The target is a YbaK/aminoacyl-tRNA synthetase-associated domain-containing protein from Nocardiaceae.

Target sequence: MNELHEQVAAALEEFRLPIVIHDHSSFELPVLSPNDVSRTLGISLGRITKSVLLQQQSGTRFVLAVCPIDRRIDMASISRHLGLGRLEVAVEASVSKKCGYQRLGVSPLGLPRDVVVVIDTSLMAYPTVVVGGGNVGIEVELSPWDLAEACNAQIVEITDG

Starting binder sequence: MLTLKDFTEEEKKVIKEARQDPNFRNPGPVIMGIAPKYGLSTEEALELIAKLFEVFKEEKKKQ

Predicted starting complex, target first:
């Protein structure tokens, strides 16, 4: 049985968010890819998200980008919207130190206030989306509107077409 | 550019109700359902949703 990371649980409690918890160990079939989650839950792959920590190449700012798992992040679009200059994917050590999560368990919930969260516009069309629960093997399903509020996120087109 | 003011009063009411639903505070799907009536592309409808989020976020700060 997998459990939510304490930071995620604290954020969910603080904002009193209506959610569904998905522990992959309780699925009828093993989860080997996002397609397995999509199939088990009966939701489109575009509602299953990835959270990627980015950092300035020439600075100290961090951005957590949330987008559909099957889309590619457009760093130029994020950089242009935020005015932060060139961005790169943060290395594992930076993810751990800045966010408190392992890369495979990253969640947009429970982040330090100085991390800018951006959420891809496509996610806002769905009743709910699925984000990381802060630990491997556990995810949280919630309204993308509630997610954006809880994260103080900006909603931006951040993927390549 | 289409804005919230361009929708009918009934459409605005449904959007408001979706924002206040204790189980689904998410006007996104409602706006996506309305968009074809106004000739909006999917991309245009998503942009409208993003703009409305910022409008409502600013309103909440004033409370």
């Amino acid at each position: 049985m997998n459990e939510l990371h304490e930071q995620v649980a604290a954020a969910l409690e603080e904002f009193r968010l209506p959610i569904v918890i998905h522990d992959h160990s309780s699925f009828e079939l093993p989860v080997l890819s996002p397609n397995d989650v999509s199939r088990t839950l009966g939701i489109s792959l575009g509602r299953i998200t990835k959270s990627v920590l980015l950092q300035q190449q020439s600075g100290t700012r961090f951005v957590l980008a949330v987008c559909p798992i099957d889309r590619r992040i457009d760093m130029a679009s994020i950089s242009r919207h935020l005015g932060l200059g060139r961005l790169e994917v943060a290395v594992e050590a930076s993810v751990s130190k800045k966010c408190g999560y392992q890369r495979l368990g990253v969640s947009p919930l429970g982040l330090p206030r100085d991390v800018v969260v951006v959420i891809d516009t496509s996610l806002m069309a769905y009743p709910t989306v699925v984000v990381g629960g802060g630990n491997v093997g556990i995810e949280v399903e919630l309204s993308p509107w509630d997610l954006a509020e809880a994260c103080n996120a900006q909603i931006v087109e951040i993927t390549d077409g | 550019m289409l804005t919230l003011k361009d929708f009918t009063e009934e459409e605005k009411k449904v959007i408001k109700e979706a924002r206040q639903d204790p189980n689904f505070r998410n006007p996104g799907p409602v706006i996506m359902g309305i968009a074809p009536k106004y000739g909006l592309s999917t991309e245009e409808a998503l942009e409208l949703i993003a703009k409305l989020f910022e409008v409502f976020k600013e309103e909440k700060k004033k409370q």

All structures and effects on binding described here are computer predictions, not laboratory measurements.

## Variant 1: M32L/F53I

What happens when the binder takes two branched aliphatic side chains through M32L/F53I?

Prediction: The variant is inferior by the score to the starting design, our first parent sequence. In the parent, M32 in helix 2 rests on target A125, while F53 in helix 3 lies against target W145, A148, E149 and I155. The variant cannot be placed reliably on the target. Isoleucine may be too small to cover the patch beneath F53, though either swap could be responsible.

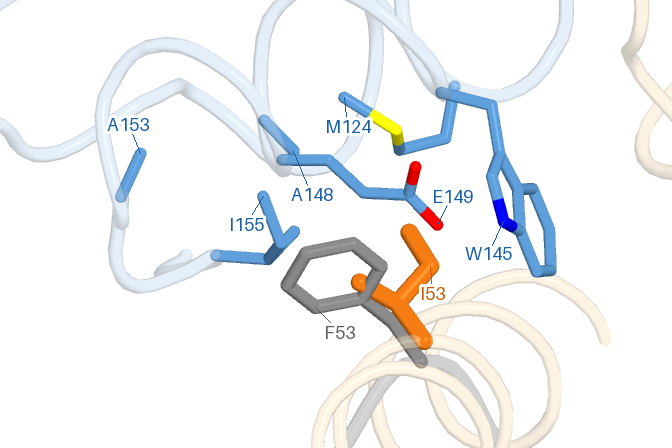
F53I near target W145, A148, E149 and I155, with the old side chain gray, the new one orange and target residues blue. Only one of the repeated predictions is pictured each time, with dashes for its possible hydrogen bonds; only those that persist from model to model count as bonds in the text.

## Variant 2: E43Q/A50L/K57R

How does the binder respond to E43Q/A50L/K57R, all in helix 3?

Prediction: The calculation disfavors it. Q43 removes a negative charge near target E157, and L50 adds target T121 to the I155 contact that alanine makes. R57 hydrogen-bonds to the target's A153 backbone, where lysine bonds to N152. These look like reasonable exchanges, but binder L46 loses target A125 and binder F53 loses target E149. Perhaps the bulkier leucine shifts the helix.

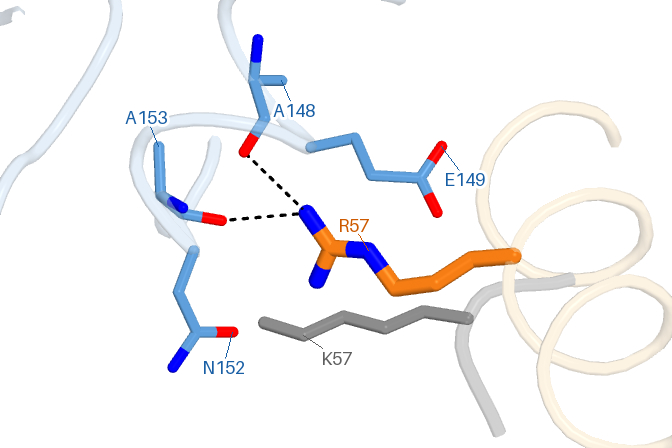
K57R beside target A148, E149, N152 and A153.

## Variant 3: N26Y/F53R

What follows from N26Y/F53R, which puts a ring in the binder's loop and a charge on helix 3?

Prediction: Modelled affinity falls sharply, and no dependable arrangement of the complex emerges. The parent's N26 hydrogen-bonds to the backbone of target Y126 and P127 while nestling against P144 and W145. Tyrosine cannot reproduce that compact amide geometry, and arginine brings charge to the largely nonpolar patch under F53. Both are plausible costs.

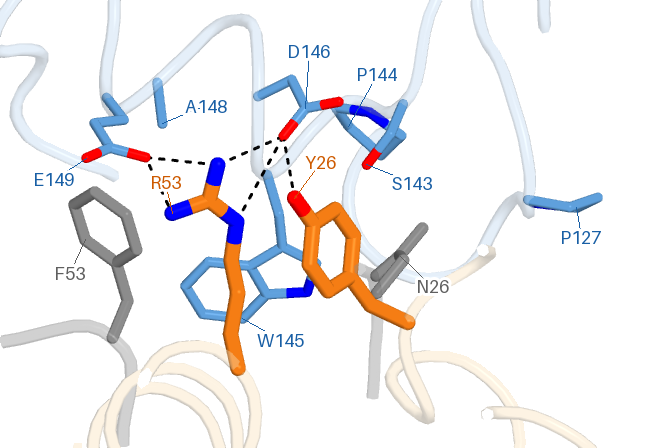
N26Y/F53R with target P127, P144, W145, D146 and E149.

## Variant 4: F53Q/E54D

What about F53Q/E54D, at neighboring positions in the binder's helix 3?

Prediction: This pair is far inferior by the score, with an uncertain placement on the target. Binder E54 only grazes target A153, so it has little contact to lose, although aspartate is a poorer helix former. The likelier cause is replacing the F53 ring with a polar amide beside target W145 and I155.

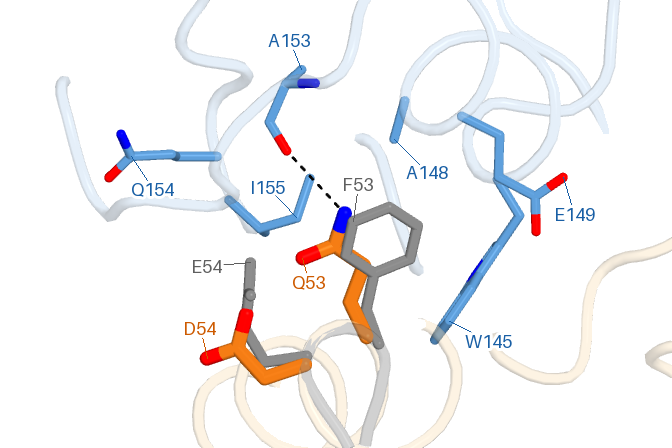
F53Q/E54D near target W145, A148, A153 and I155.

## Variant 5: N26I/P27A/L46M

Where does the binder stand after N26I/P27A/L46M?

Prediction: Its computed affinity falls. A27, at the start of helix 2, still meets target W145, and M46 in helix 3 keeps leucine's contacts with target T121, S122 and A125. The clearest change is at binder position 26: isoleucine has no side-chain hydrogen-bonding group and merely brushes target P127 and S143. Losing the asparagine's bonds probably contributes to the decline.

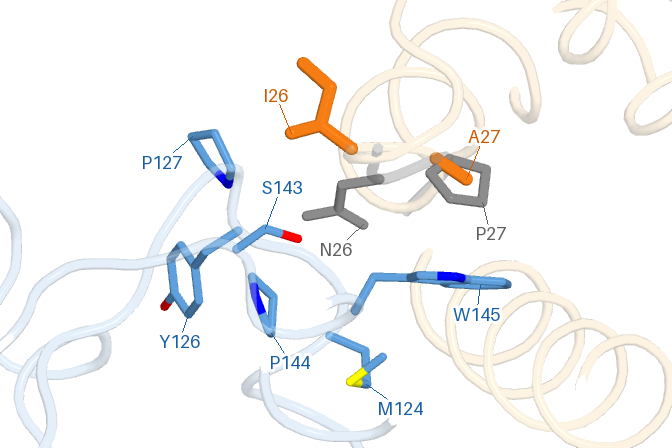
N26I/P27A beside target Y126, P127, S143, P144 and W145.

## Variant 6: N26P/A50D/F53Q

How does N26P/A50D/F53Q, spanning the binder's loop and helix 3, compare with the parent sequence?

Prediction: It is strongly disfavored by the calculation, which finds no trustworthy binding position. Proline removes the amide that reaches the target backbone. Aspartate introduces a charge where A50 meets the hydrophobic target I155, and glutamine again removes the F53 ring. Any of these could hurt, and their effects cannot be separated.

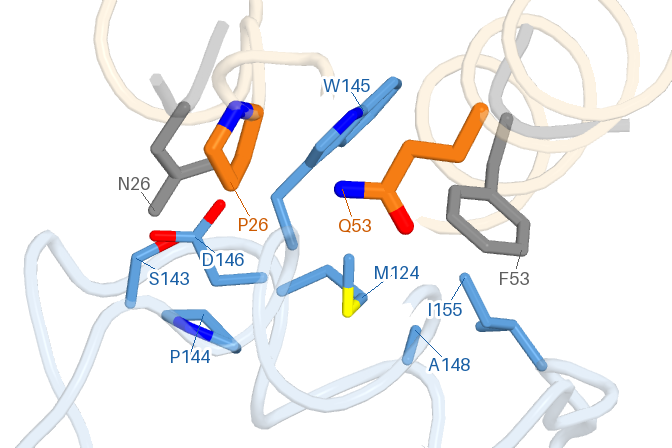
N26P/F53Q, with the variant laid onto the parent's pose, near target S143, P144, W145 and I155.

## Variant 7: L46T/F53I

What does L46T/F53I do to the face of the binder's helix 3?

Prediction: The variant is inferior by the score, and its position on the target is unresolved. Threonine is shorter and more polar than L46, which covers target T121, S122 and A125. Isoleucine at binder position 53 has now appeared in two disfavored variants, suggesting that hydrophobic character alone may not replace the ring. Both new residues also branch close to the backbone, which helices tend to dislike.

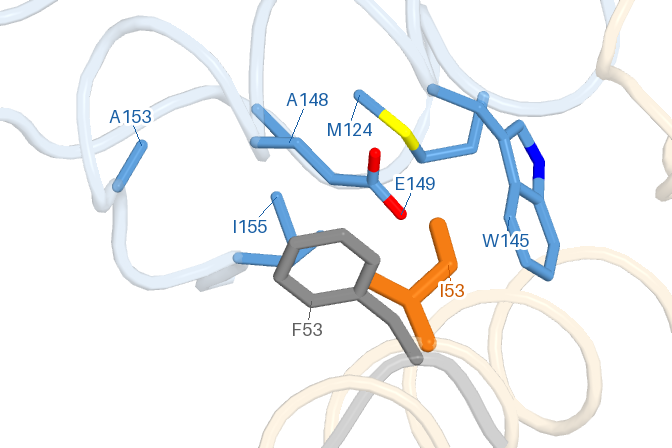
F53I among target M124, W145, A148, E149, A153 and I155.

## Variant 8: F24Y/R25E/P29L

What is the effect of F24Y/R25E/P29L, in the binder's loop and helix 2?

Prediction: Expected affinity falls steeply, and the complex has no well-defined arrangement. Binder F24 only skims target P127 and T128. R25, however, forms a salt bridge with target D146, which glutamate would tend to repel. P29 fits against target A125, Y126 and P127, and leucine changes both its shape and its backbone rigidity. The latter two swaps are the more obvious suspects.

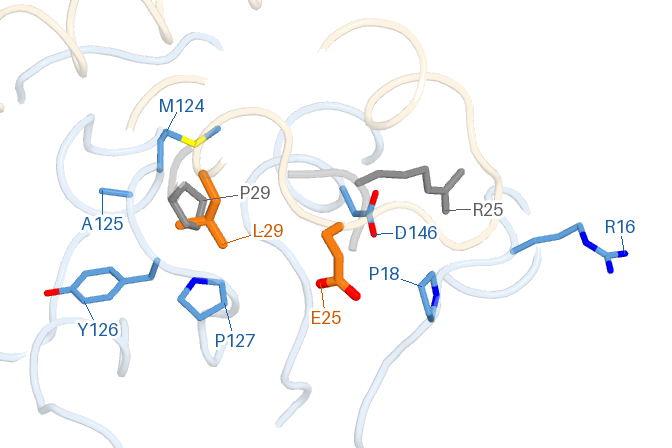
R25E/P29L near target A125, Y126, P127 and D146.

## Variant 9: I49V

What comes of I49V, which removes a single carbon from a side chain in the binder's helix 3?

Prediction: The calculation favors it, and it becomes the parent sequence. Valine keeps isoleucine's contact with target M124. Around it, binder L46 trades target S122 for M124, binder L52 reaches target W145, and binder N26 moves a hydrogen bond from the target's P127 backbone to that of M124. This swap stands alone, so it earns the credit, perhaps because a smaller side chain lets the helix settle more snugly.

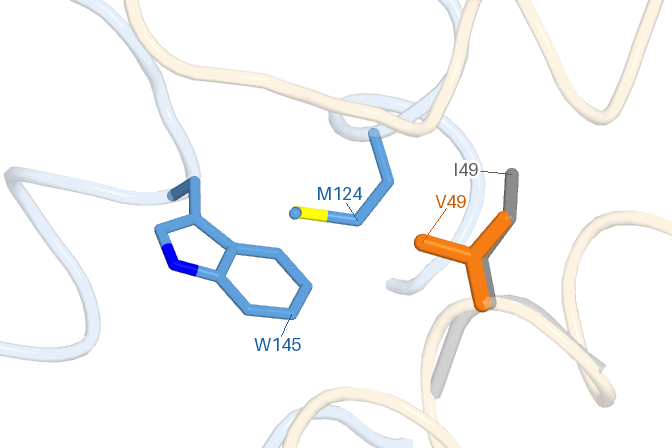
I49V beside target M124 and W145.

## Variant 10: N26W/F56P

With V49 in place, how does the binder take N26W/F56P?

Prediction: It is much inferior by the score and cannot be positioned with confidence. Tryptophan is far bulkier than N26, which now bonds to the backbone of target M124 and Y126. Proline removes the F56 ring from target W145 and E149, and is also likely to distort helix 3.

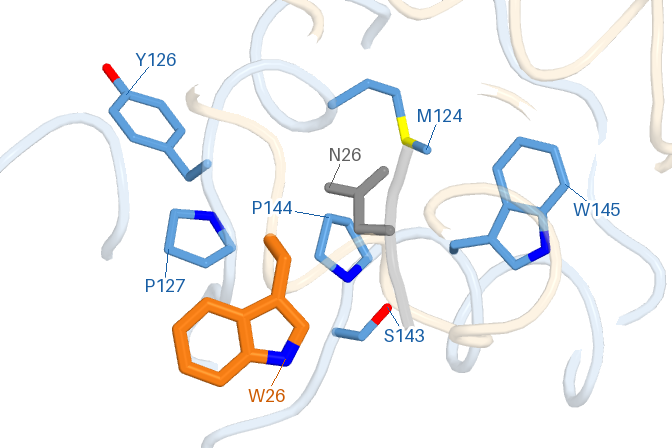
N26W, with the variant laid onto the parent's pose, near target M124, Y126, P127 and W145.

## Variant 11: T8S

Does T8S, in the loop before the binder's helix 1, make a difference?

Prediction: Computed affinity is essentially unchanged, and the parent sequence keeps T8. Neither threonine nor serine makes lasting contact with the target. Both carry a hydroxyl, so this is a mild change away from the interface.

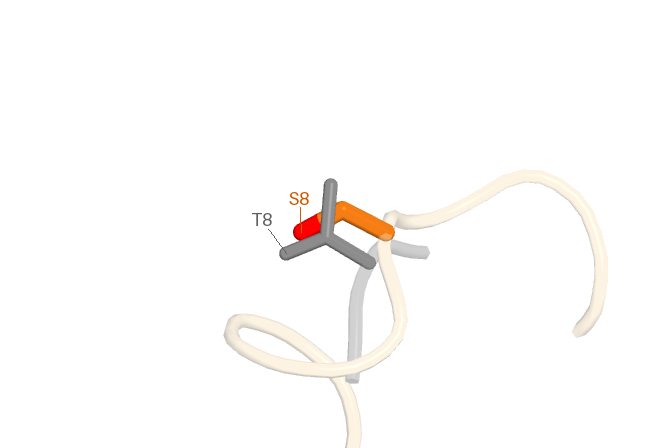
T8S, with no target residue close enough to be drawn.

## Variant 12: N23Y/L46H

How does the binder fare with two new rings from N23Y/L46H?

Prediction: The calculation strongly disfavors the pair and leaves the binding geometry in doubt. Binder N23, in the loop, has only a glancing contact with target P18. L46 is more engaged, lying against target T121, M124 and A125. A polar, rigid histidine may suit that surface poorly, although the tyrosine could also contribute.

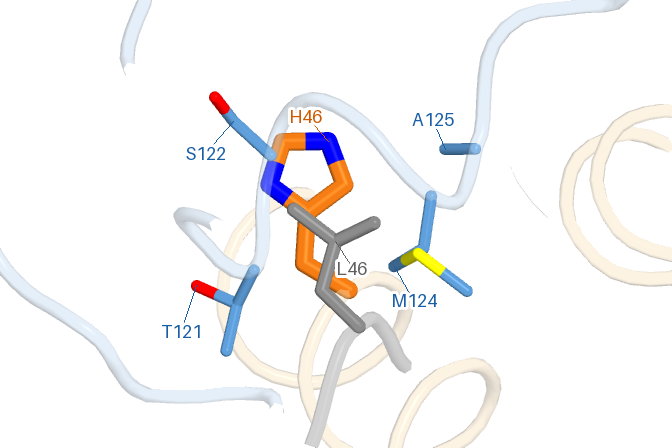
L46H beside target T121, S122, M124 and A125.

## Variant 13: F24Y/K57R

What do two conservative swaps in the binder, F24Y/K57R, produce?

Prediction: Modelled affinity falls. Y24 rests on target T128 as phenylalanine does, and R57 keeps the bond that lysine now makes to the target's A153 backbone. Elsewhere, binder R25 loses its backbone hydrogen bond to target S143, and binder N26 loses its bond to the target's M124 backbone. Other contacts are gained, however, and the changes give no clear explanation.

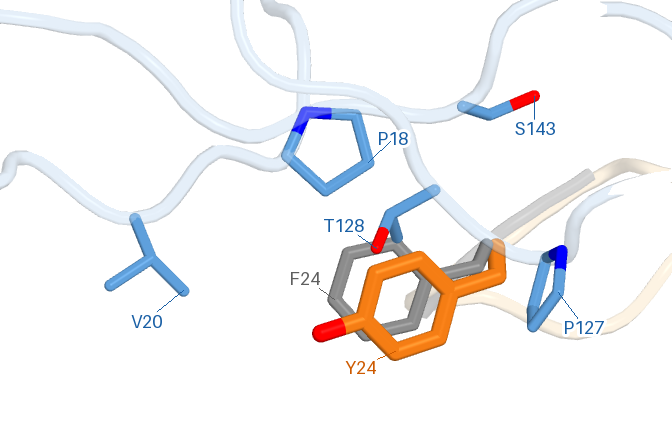
F24Y near target P18, V20, P127, T128 and S143.

## Variant 14: R19Y/F24W/A50V

What happens when the binder carries R19Y/F24W/A50V?

Prediction: The variant is far inferior by the score, even though each new side chain touches more of the target. Y19 in helix 1 lies against target W145, which arginine hardly reaches. W24 spreads from target T128 onto I19, V20, L142 and S143, and V50 adds target T121 to I155. Meanwhile, binder N26 and L46 lose target M124, and binder L52 loses W145. The added bulk may undo the fit that came with V49.

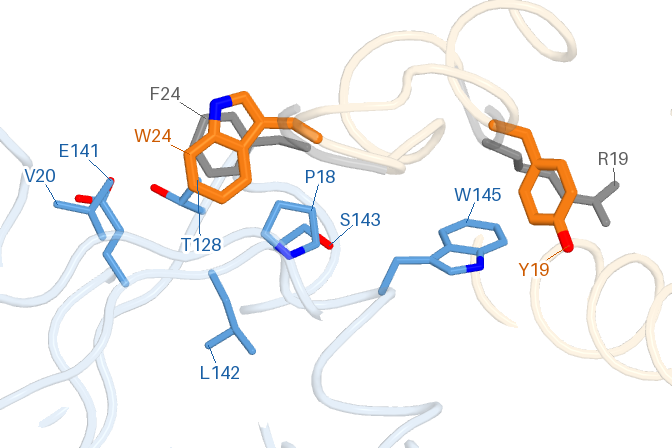
F24W/R19Y with target V20, T128, L142, S143 and W145.

## Variant 15: K5D/E10K/L52Y

How do two charge reversals and a new ring, K5D/E10K/L52Y, affect the binder?

Prediction: Expected affinity rises, and all three swaps enter the parent sequence. Binder positions 5 and 10, in the opening loop and helix 1, make no persistent target contact before or after. Y52 in helix 3 retains leucine's contact with target W145 and may offer its ring a broader partner, though no variant isolates this swap. The gain comes even as binder R25 loses its salt bridge to target D146 and its bond to S143. Binder N26 shifts from the target's M124 backbone to that of P127.

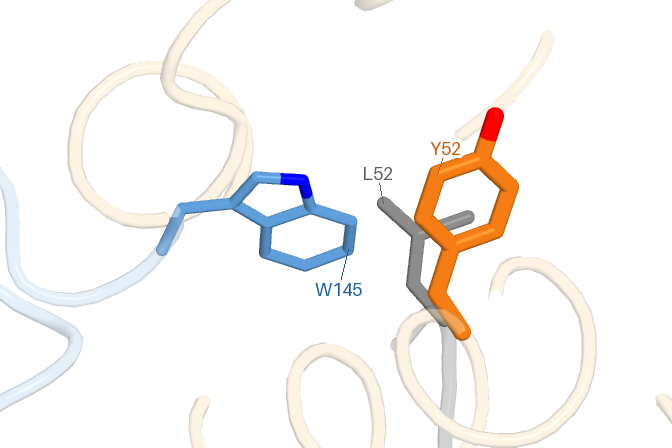
L52Y beside target W145.

## Variant 16: T8S/R19K

What results from T8S/R19K, in the binder's opening loop and helix 1?

Prediction: This variant is superior by the score, and both swaps are carried forward. Neither position holds a stable contact with the target, with either side chain. Elsewhere, binder R25 regains its salt bridge with target D146, and binder V49 reaches target W145. T8S alone was neutral in an earlier parent, which hints at R19K, but the contacts do not show how either swap acts.

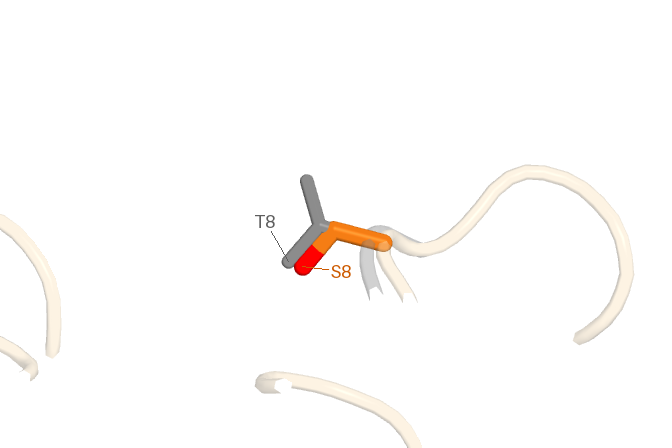
T8S, with no target residue near enough to appear.

## Variant 17: N26K/E54K/F56A

How does the binder respond to N26K/E54K/F56A?

Prediction: Computed affinity falls a long way, with no credible placement on the target. A long, charged lysine replaces N26, which bonds to the target's P127 backbone and rests on S143. Alanine takes away the ring with which F56 covers target W145 and E149. Binder E54 sits only at the fringe of target A153 and Q154, so the other two swaps seem likelier causes.

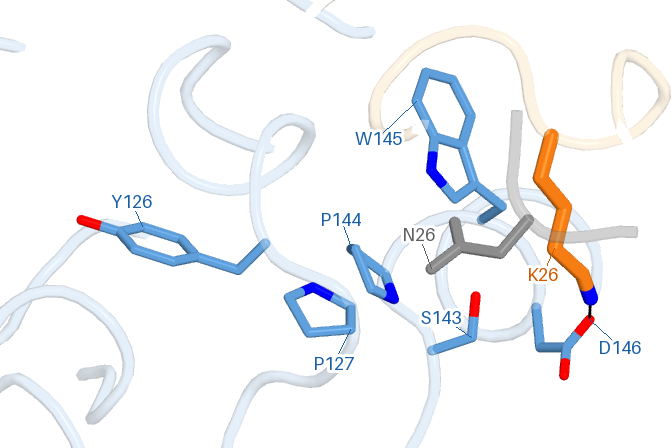
N26K near target Y126, P127, S143, P144, W145 and D146.

## Variant 18: L46W/K60Y

What about aromatic side chains toward both ends of the binder's helix 3, through L46W/K60Y?

Prediction: The pair is heavily disfavored by the calculation, and the bound arrangement is uncertain. Tryptophan may be too large for the place L46 occupies against target T121 and S122. Tyrosine cannot maintain the salt bridge between binder K60 and target E149. The parent sequence stays as it is.

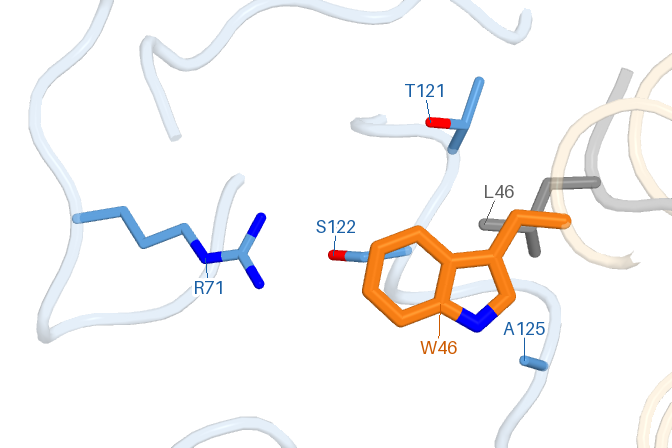
L46W beside target R71, T121, S122 and A125.

## What this target wants

The best design is variant 16, which carries K5D/T8S/E10K/R19K/I49V/L52Y. It is far superior to the starting binder by the score, and its interface is predicted with confidence.

Final binder sequence: MLTLDDFSEKEKKVIKEAKQDPNFRNPGPVIMGIAPKYGLSTEEALELVAKYFEVFKEEKKKQ

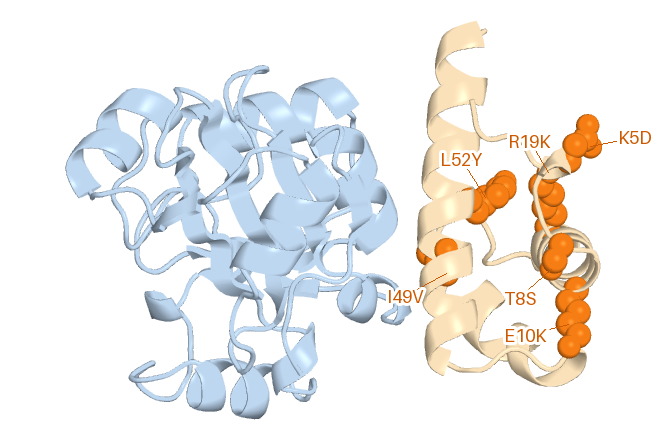
The final complex, with the target pale blue, the binder pale orange and side chains that differ from the start as orange spheres.

The predictions favor a hydrophobic cluster around target W145, made of binder P27, V49 and the rings of Y52, F53 and F56. F53 also covers target A148, E149 and I155. Nearby, they favor modest side chains: leucine at binder position 46 against target T121 and S122, valine at 49 against M124, and alanine at 50 against I155. Binder P29 and M32 cover the area around target A125.

The favored polar contacts are a compact asparagine at binder position 26 bonding to the target's P127 backbone, and K57 bonding to that of A153. Positive charges at binder positions 25 and 60 pair with target D146 and E149.

The predictions argue against replacing binder N26, removing the rings at 53 or 56, putting polar or very bulky residues at 46, enlarging A50, or making position 25 acidic. Each warning rests on variants with several swaps, so individual blame remains an inference. Across these variants, the calculation appears to reward a snug fit around target M124 and W145 more than extra contact from larger side chains.